# Side-chain replacements in a nanobody designed against HUB1

The starting design is a 126-residue nanobody (VHH) modelled against a helix and its flanking loops on the ubiquitin-like modifier HUB1 from Aspergillus. All structures are predicted, and the binding outcomes are computed from them rather than measured.

Target sequence: MITVYVNDRLGTRAAIPCLASDPIKLFKAQVAARIGRDTHEILLKRQGERPFKDFLTLADYSVSNGAQLDL

Starting design: QVQLQESGGGLVAAGGSLRLSCAASGNGFKIDAMGWYRQAPGKERELVASIFDDDDIVYADSVKGRFTISRDNAKNTVYLAMASLKPEDTAVYYCAALAVRLDSSGKPLRDGYIYWGQGTQVTVSS

Predicted complex (target, then binder):
């Protein structure tokens, strides 16, 4: 179990408990539910990088406990 | 407040089949996704399959083509049909649900969480 932080451009920050093996699509759904949006509206990325692909996992992007991701 | 009740686990010979069921119950929640995780002895818990409220489905690569996740018309019950079972599939299987609380007007609050069942043992003998 790890905790990943997500930030949007509106100042929202959420701490998301998850598993490193979780697919990006599932993680995005969890984020969407936390911030009140549809999953398809979420583009998950690191600063300055391309959005994460839904079919990969958090581990595929080397996301570890305490990571910070942008929406 | 979301309660998940799993059933269908057991002992089966390699090459056999099992069907797991999970019913979610509770007041004041909207279920956005349901799915199955598993944890083998000495391993980390991993996603097996999930189904979303738009009927999109994700499977772990290790189970594609052998396992099928589905949902009944009630949307609060999820099934995992497991076929061509291997000893490597032996694990405790956990039902999971992504649930969002609703306010008194029925609108989603911003507090979605993953809820877990107690787990059901699946053992595949060689």

Numbering is sequential along each chain rather than by an antibody scheme, and residues belong to the binder unless assigned to the target. Framework residues Y37, R45, L47 and V58 cover target L19, D22 and P23. In CDR2, F52 lies against target K25 and L26, while D56 forms a salt bridge with that lysine. CDR3 follows the helix from target A29 to I35. Each variant is compared with the parent sequence, the best design at that point.

## CDR3 along the target helix

D32N+V100A alters two residues near target A33, which D32 grazes and V100 packs against. The predicted binding call is essentially no change, and the parent sequence is kept. N32 and A100 both make only marginal contact with that alanine, suggesting that the valine's packing contributes little.

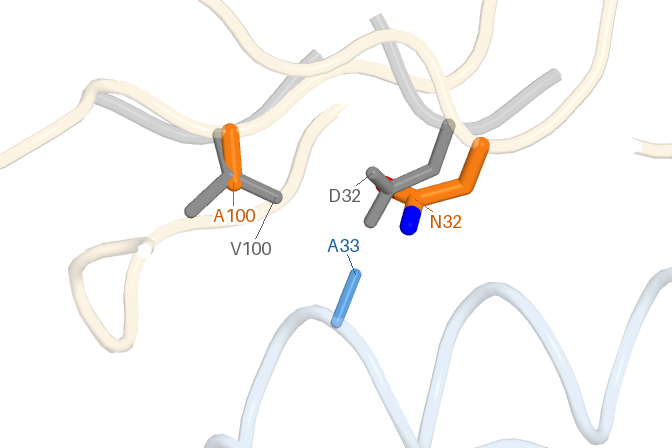
D32N+V100A beside target A33, with old side chains in gray, new ones in orange and target residues in blue. Only one of the repeated predictions is pictured each time, with dashes for its possible hydrogen bonds; the discussion ignores those that don't recur across predictions.

Y113L+I114V replaces a tyrosine resting on target R34 and an isoleucine just reaching target Q30. When the pair is introduced into the parent sequence, predicted binding is essentially unchanged, and neither replacement is retained. L113 largely loses the arginine contact while V114 settles against the glutamine, so the effects may offset each other.

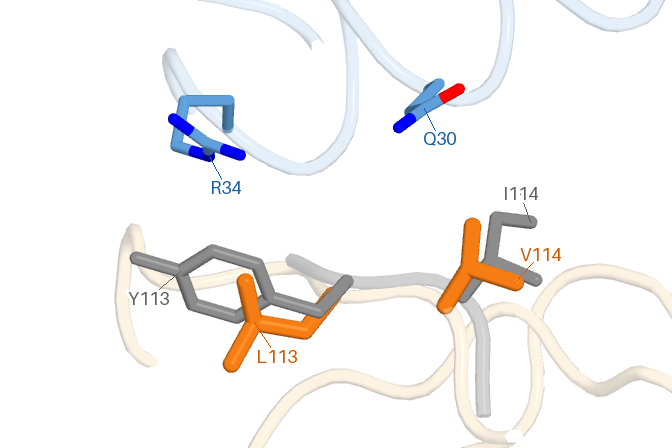
Y113L+I114V with target Q30 and R34.

R110L+G112I changes R110, which lies against target I35 and hydrogen-bonds to its backbone, and G112, which skims target A33 and R34. Carrying both, the binder is predicted to be greatly impaired in binding. No reliable pose emerges. Loss of the hydrogen bond or crowding at the former glycine could be responsible.

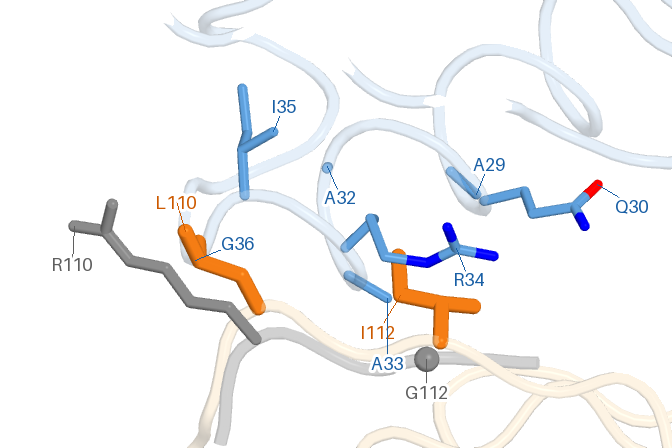
R110L+G112I laid onto the parent pose, with target A29, Q30 and A32 through G36.

V100F+D111Q alters the valine on target A33 and an aspartate in light contact with target A33 and R34. The prediction is that this variant may well bind far less tightly than the parent sequence. Its placement is uncertain, but a phenyl ring may be too large for the space beside the helix.

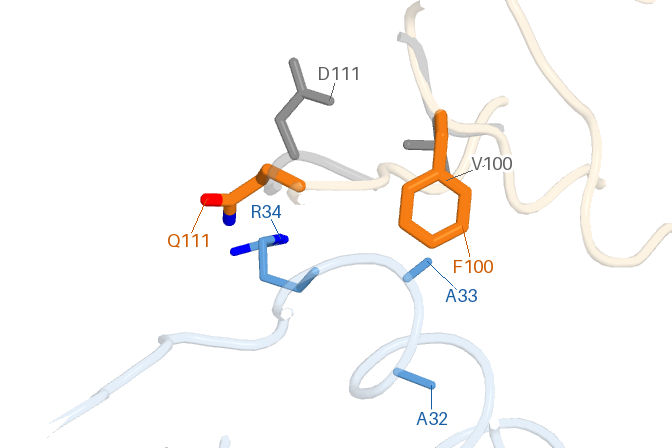
V100F+D111Q laid onto the parent pose, with target A32, A33 and R34.

V100L+I114N changes the same valine along with the isoleucine bordering target Q30. The computed binding call is a large loss. New contacts cannot be assigned with confidence. Leucine may crowd position 100, or the polar asparagine may remove hydrophobic support from the loop.

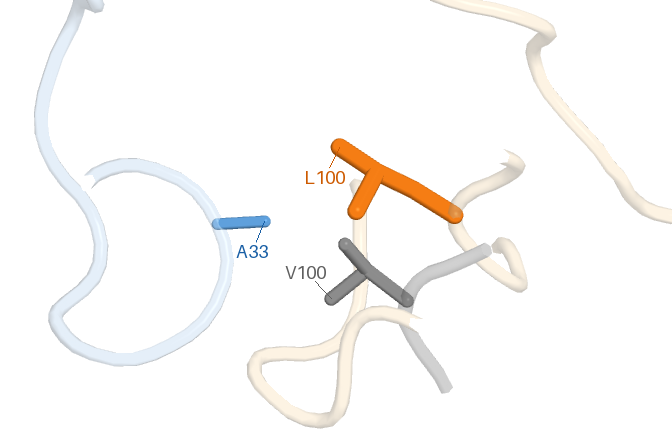
V100L beside target A33.

L109R+G112D places charges at two positions that brush target A33, with G112 also near target R34. Introducing them weakens predicted binding. The binder adopts a different pose, in which R109 has no stable target contact and D112 makes a salt bridge and a backbone hydrogen bond with target K25. D112 also approaches the like-charged target D54, so repulsion and the altered pose may outweigh the new bonds.

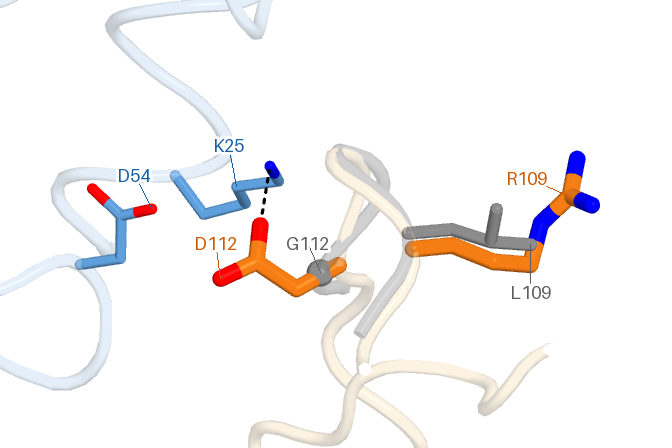
L109R+G112D with target K25 and D54, the parent binder laid onto the new pose.

D32L+D111N removes two peripheral carboxylates, both grazing target A33 and the second also target R34. With these replacements, the binder is about unchanged in predicted binding, and the parent sequence stands. L32 and N111 only skim target A33, which suggests that neither charge is essential in this pose.

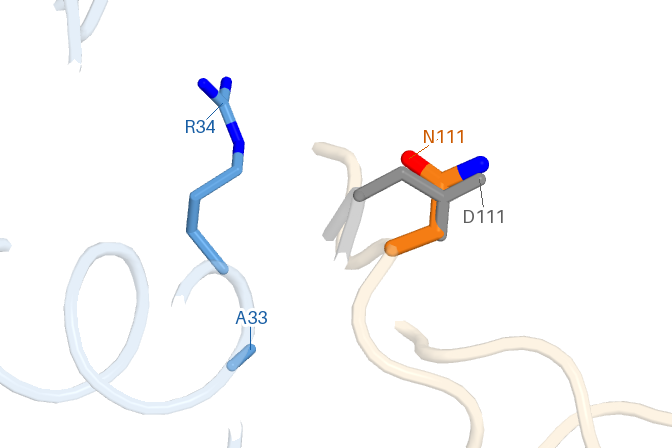
D111N with target A33 and R34.

## CDR2 and CDR3 at the two ends of the helix

F52D+D111Q replaces the ring lying on target K25 and L26, together with the aspartate near target A33 and R34. As modelled, the variant may well bind less tightly than the parent sequence. It has no dependable pose. Aspartate could in principle pair with the lysine, but probably cannot substitute for the ring's nonpolar surface.

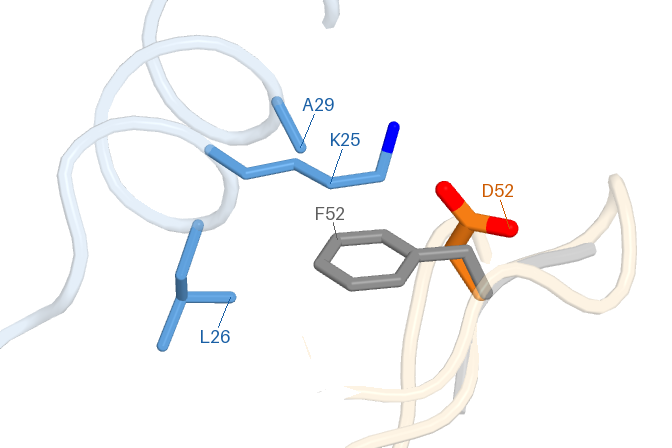
F52D laid onto the parent pose, with target K25, L26 and A29.

R110M+D111Y changes the arginine bonded to the backbone of target I35 and its lightly engaged neighbor. The predicted binding call is a loss. The new contacts are unresolved. Methionine offers length without arginine's hydrogen-bond donors, although the bulk of tyrosine could also account for the result.

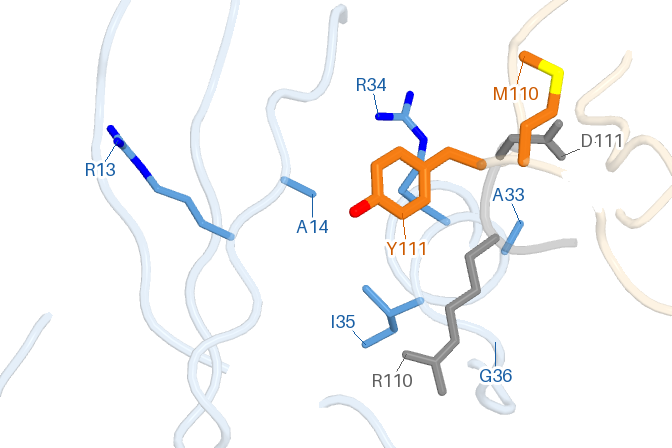
R110M+D111Y laid onto the parent pose, with target R13, A14 and A33 through G36.

D56R+L109M alters the salt-bridge partner of target K25 and a leucine at the edge of target A33. When these enter the parent sequence, computed binding is greatly weakened. The binder cannot be placed reliably. A likely cause is the charge reversal, which would set arginine against lysine.

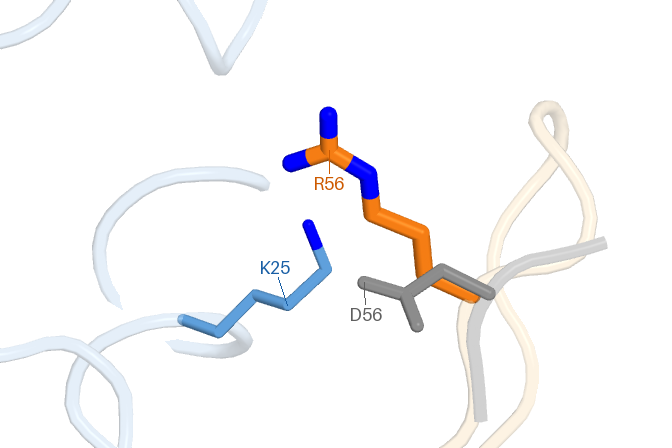
D56R laid onto the parent pose, with target K25.

L98P+Y113S replaces the leucine covering target A29, Q30 and A33 and the tyrosine on target R34. Carrying this pair, the binder is greatly improved in predicted binding, and the variant becomes the parent sequence. P98 sits against target L26, A29 and Q30, while S113 only brushes target A33. Elsewhere, Y37 reaches target L26 and K30 forms a salt bridge with target D38, although D32 also comes near that negative charge. Proline's restricted backbone and serine's small size may let CDR3 seat more closely, but their contributions cannot be separated.

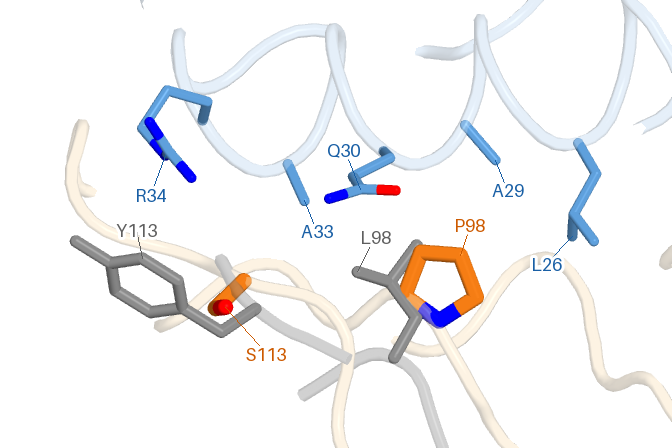
L98P+Y113S with target L26, A29, Q30, A33 and R34.

D56N+G112T changes the aspartate paired with target K25 and a glycine that now makes backbone hydrogen bonds with target A33 and R34. By prediction, this variant may well bind far less tightly than the new parent sequence. No trustworthy pose is found. Asparagine lacks the charge for a salt bridge, and branched threonine may hold the loop away from the helix.

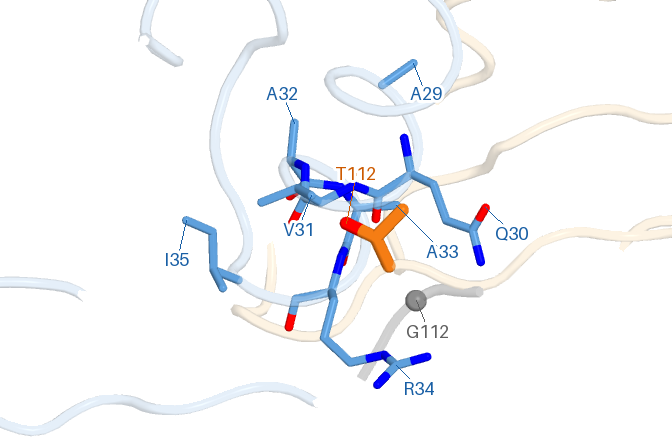
G112T laid onto the parent pose, with target A29 through I35.

F52L+V58I exchanges hydrophobic residues, F52 lying on target K25 and L26 and V58 on target P23. The modelled binding call is a large loss. The pose shifts, with L52 retaining only target K25 and I58 spanning target P23, K25 and L26. L47 gains target L26 and W116 gains target L19, but Y37 leaves target L26, and K30 and D32 part from target D38. Even conservative changes in shape here appear able to unseat distant contacts.

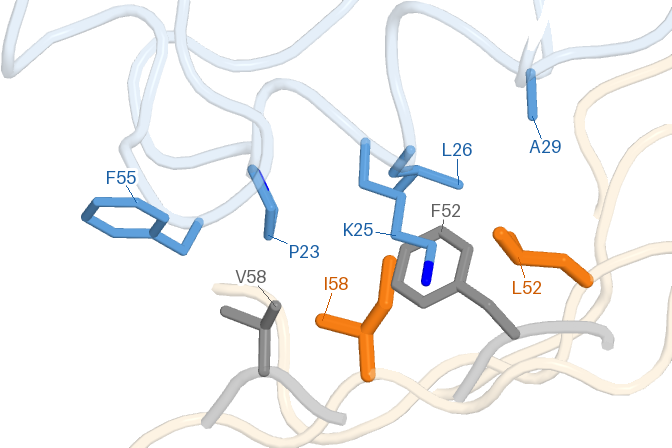
F52L+V58I with target P23, K25, L26, A29 and F55.

## The end of the helix and the adjoining loop

L109M+G112A alters a leucine skimming target A33, I35 and G36 and the glycine bonded to target A33 and R34. On introduction of the pair, predicted binding is greatly weakened. M109 remains peripheral, and A112 loses both hydrogen bonds. S113 gains contact with target R34, but Y37 loses its packing against target D22 and L26, as does R45 against target L19. Even a methyl group at position 112 may obstruct the backbone's close approach.

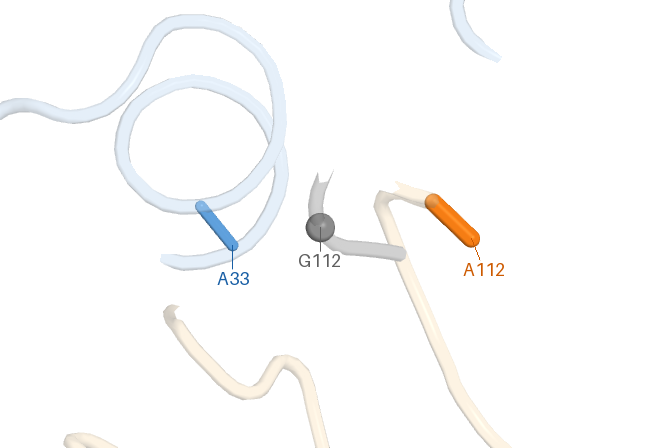
G112A beside target A33.

D56P+R110V replaces the charged partner of target K25 and the arginine resting on target I35. Bearing both, the binder is expected to be severely impaired in binding relative to the parent sequence. Its pose is undetermined. Proline removes the charge and may distort CDR2, while valine may be too short to reproduce the arginine's packing.

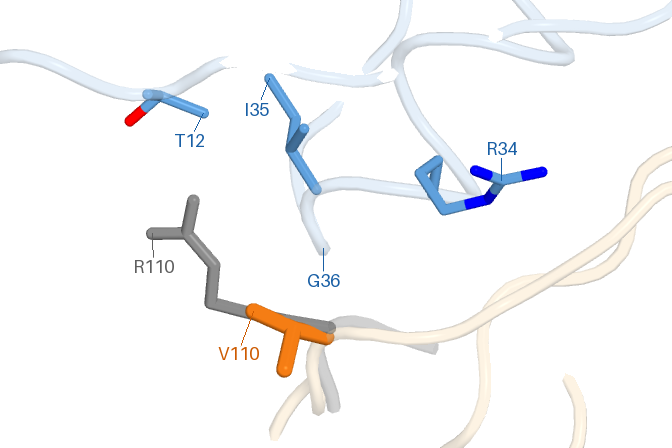
R110V with target T12, R34, I35 and G36.

K30R+P108L changes the lysine paired with target D38 and a proline lying against target G36. According to the prediction, this variant may well bind more tightly, and it becomes the parent sequence. R30 keeps the salt bridge, and L108 covers target R37 as well as G36. D111 gains a backbone-to-backbone hydrogen bond with target R34, while G112 loses its bond to that residue. The gain could reflect leucine's longer reach, arginine's broader charged group, or both.

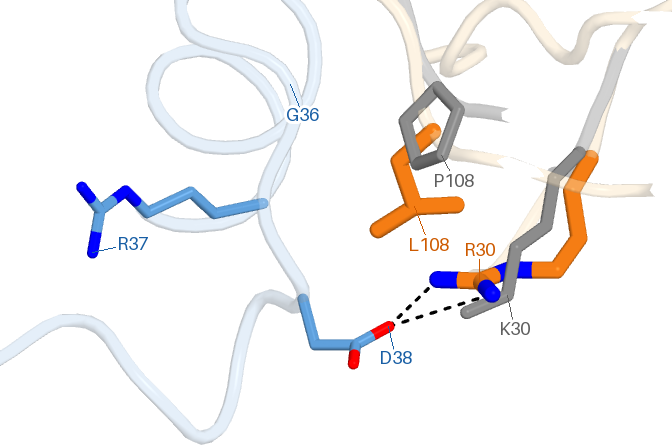
K30R+P108L with target G36, R37 and D38.

V100P+I114P replaces residues packed against target A33 and Q30, respectively. The computed binding call is a large loss. No pose can be assigned with confidence. Two further prolines remove backbone hydrogen-bond donors and may force CDR3 out of the shape that fits the helix.

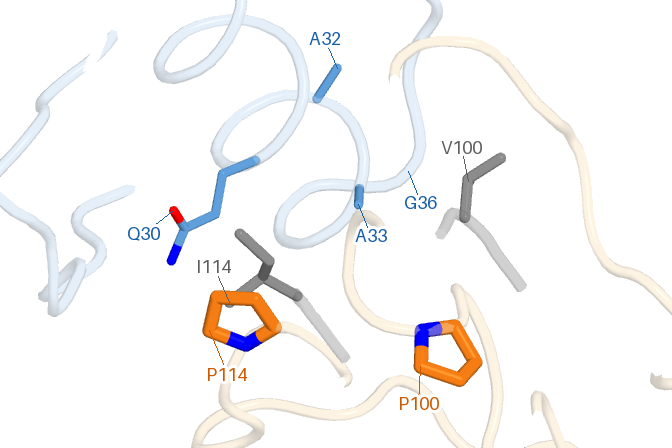
V100P+I114P laid onto the parent pose, with target Q30, A32, A33 and G36.

## The interface as a whole

The best design carries K30R+L98P+P108L+Y113S. Its interface is modelled with confidence, and its predicted binding is far better than that of the starting design.

Final design: QVQLQESGGGLVAAGGSLRLSCAASGNGFRIDAMGWYRQAPGKERELVASIFDDDDIVYADSVKGRFTISRDNAKNTVYLAMASLKPEDTAVYYCAAPAVRLDSSGKLLRDGSIYWGQGTQVTVSS

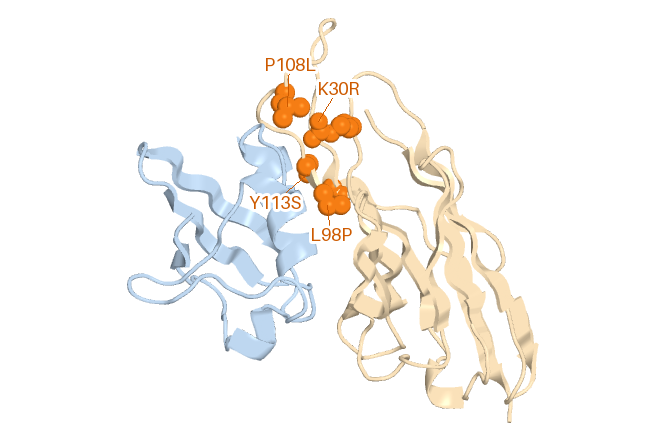
The whole final complex, with the target in pale blue, the binder in pale orange and side chains that differ from the start as orange spheres.

The predictions favor a close-fitting, largely nonpolar surface over the target helix and the loop before it. Y37, R45, L47 and V58 cover the stretch from target L19 to P23, aromatic F52 lies on target K25 and L26, and P98, V100 and I114 follow the helix. Farther along, the long R110 side chain meets target I35 and hydrophobic L108 meets target G36 and R37. The backbones of D111 and G112 bond to the end of the helix, an arrangement that appears to need glycine at 112.

Complementary charges flank this surface, with acidic D54 and D56 facing target K25 and basic R30 facing target D38. Proline at 98 with serine at 113 is favored as a pair, as is arginine at 30 with leucine at 108.

The predictions disfavor variants that add a side chain at 112, remove the charge at 56, give up F52 or R110, or put a larger residue or proline at 100. Because every replacement is made alongside another, these preferences for individual positions remain inferences.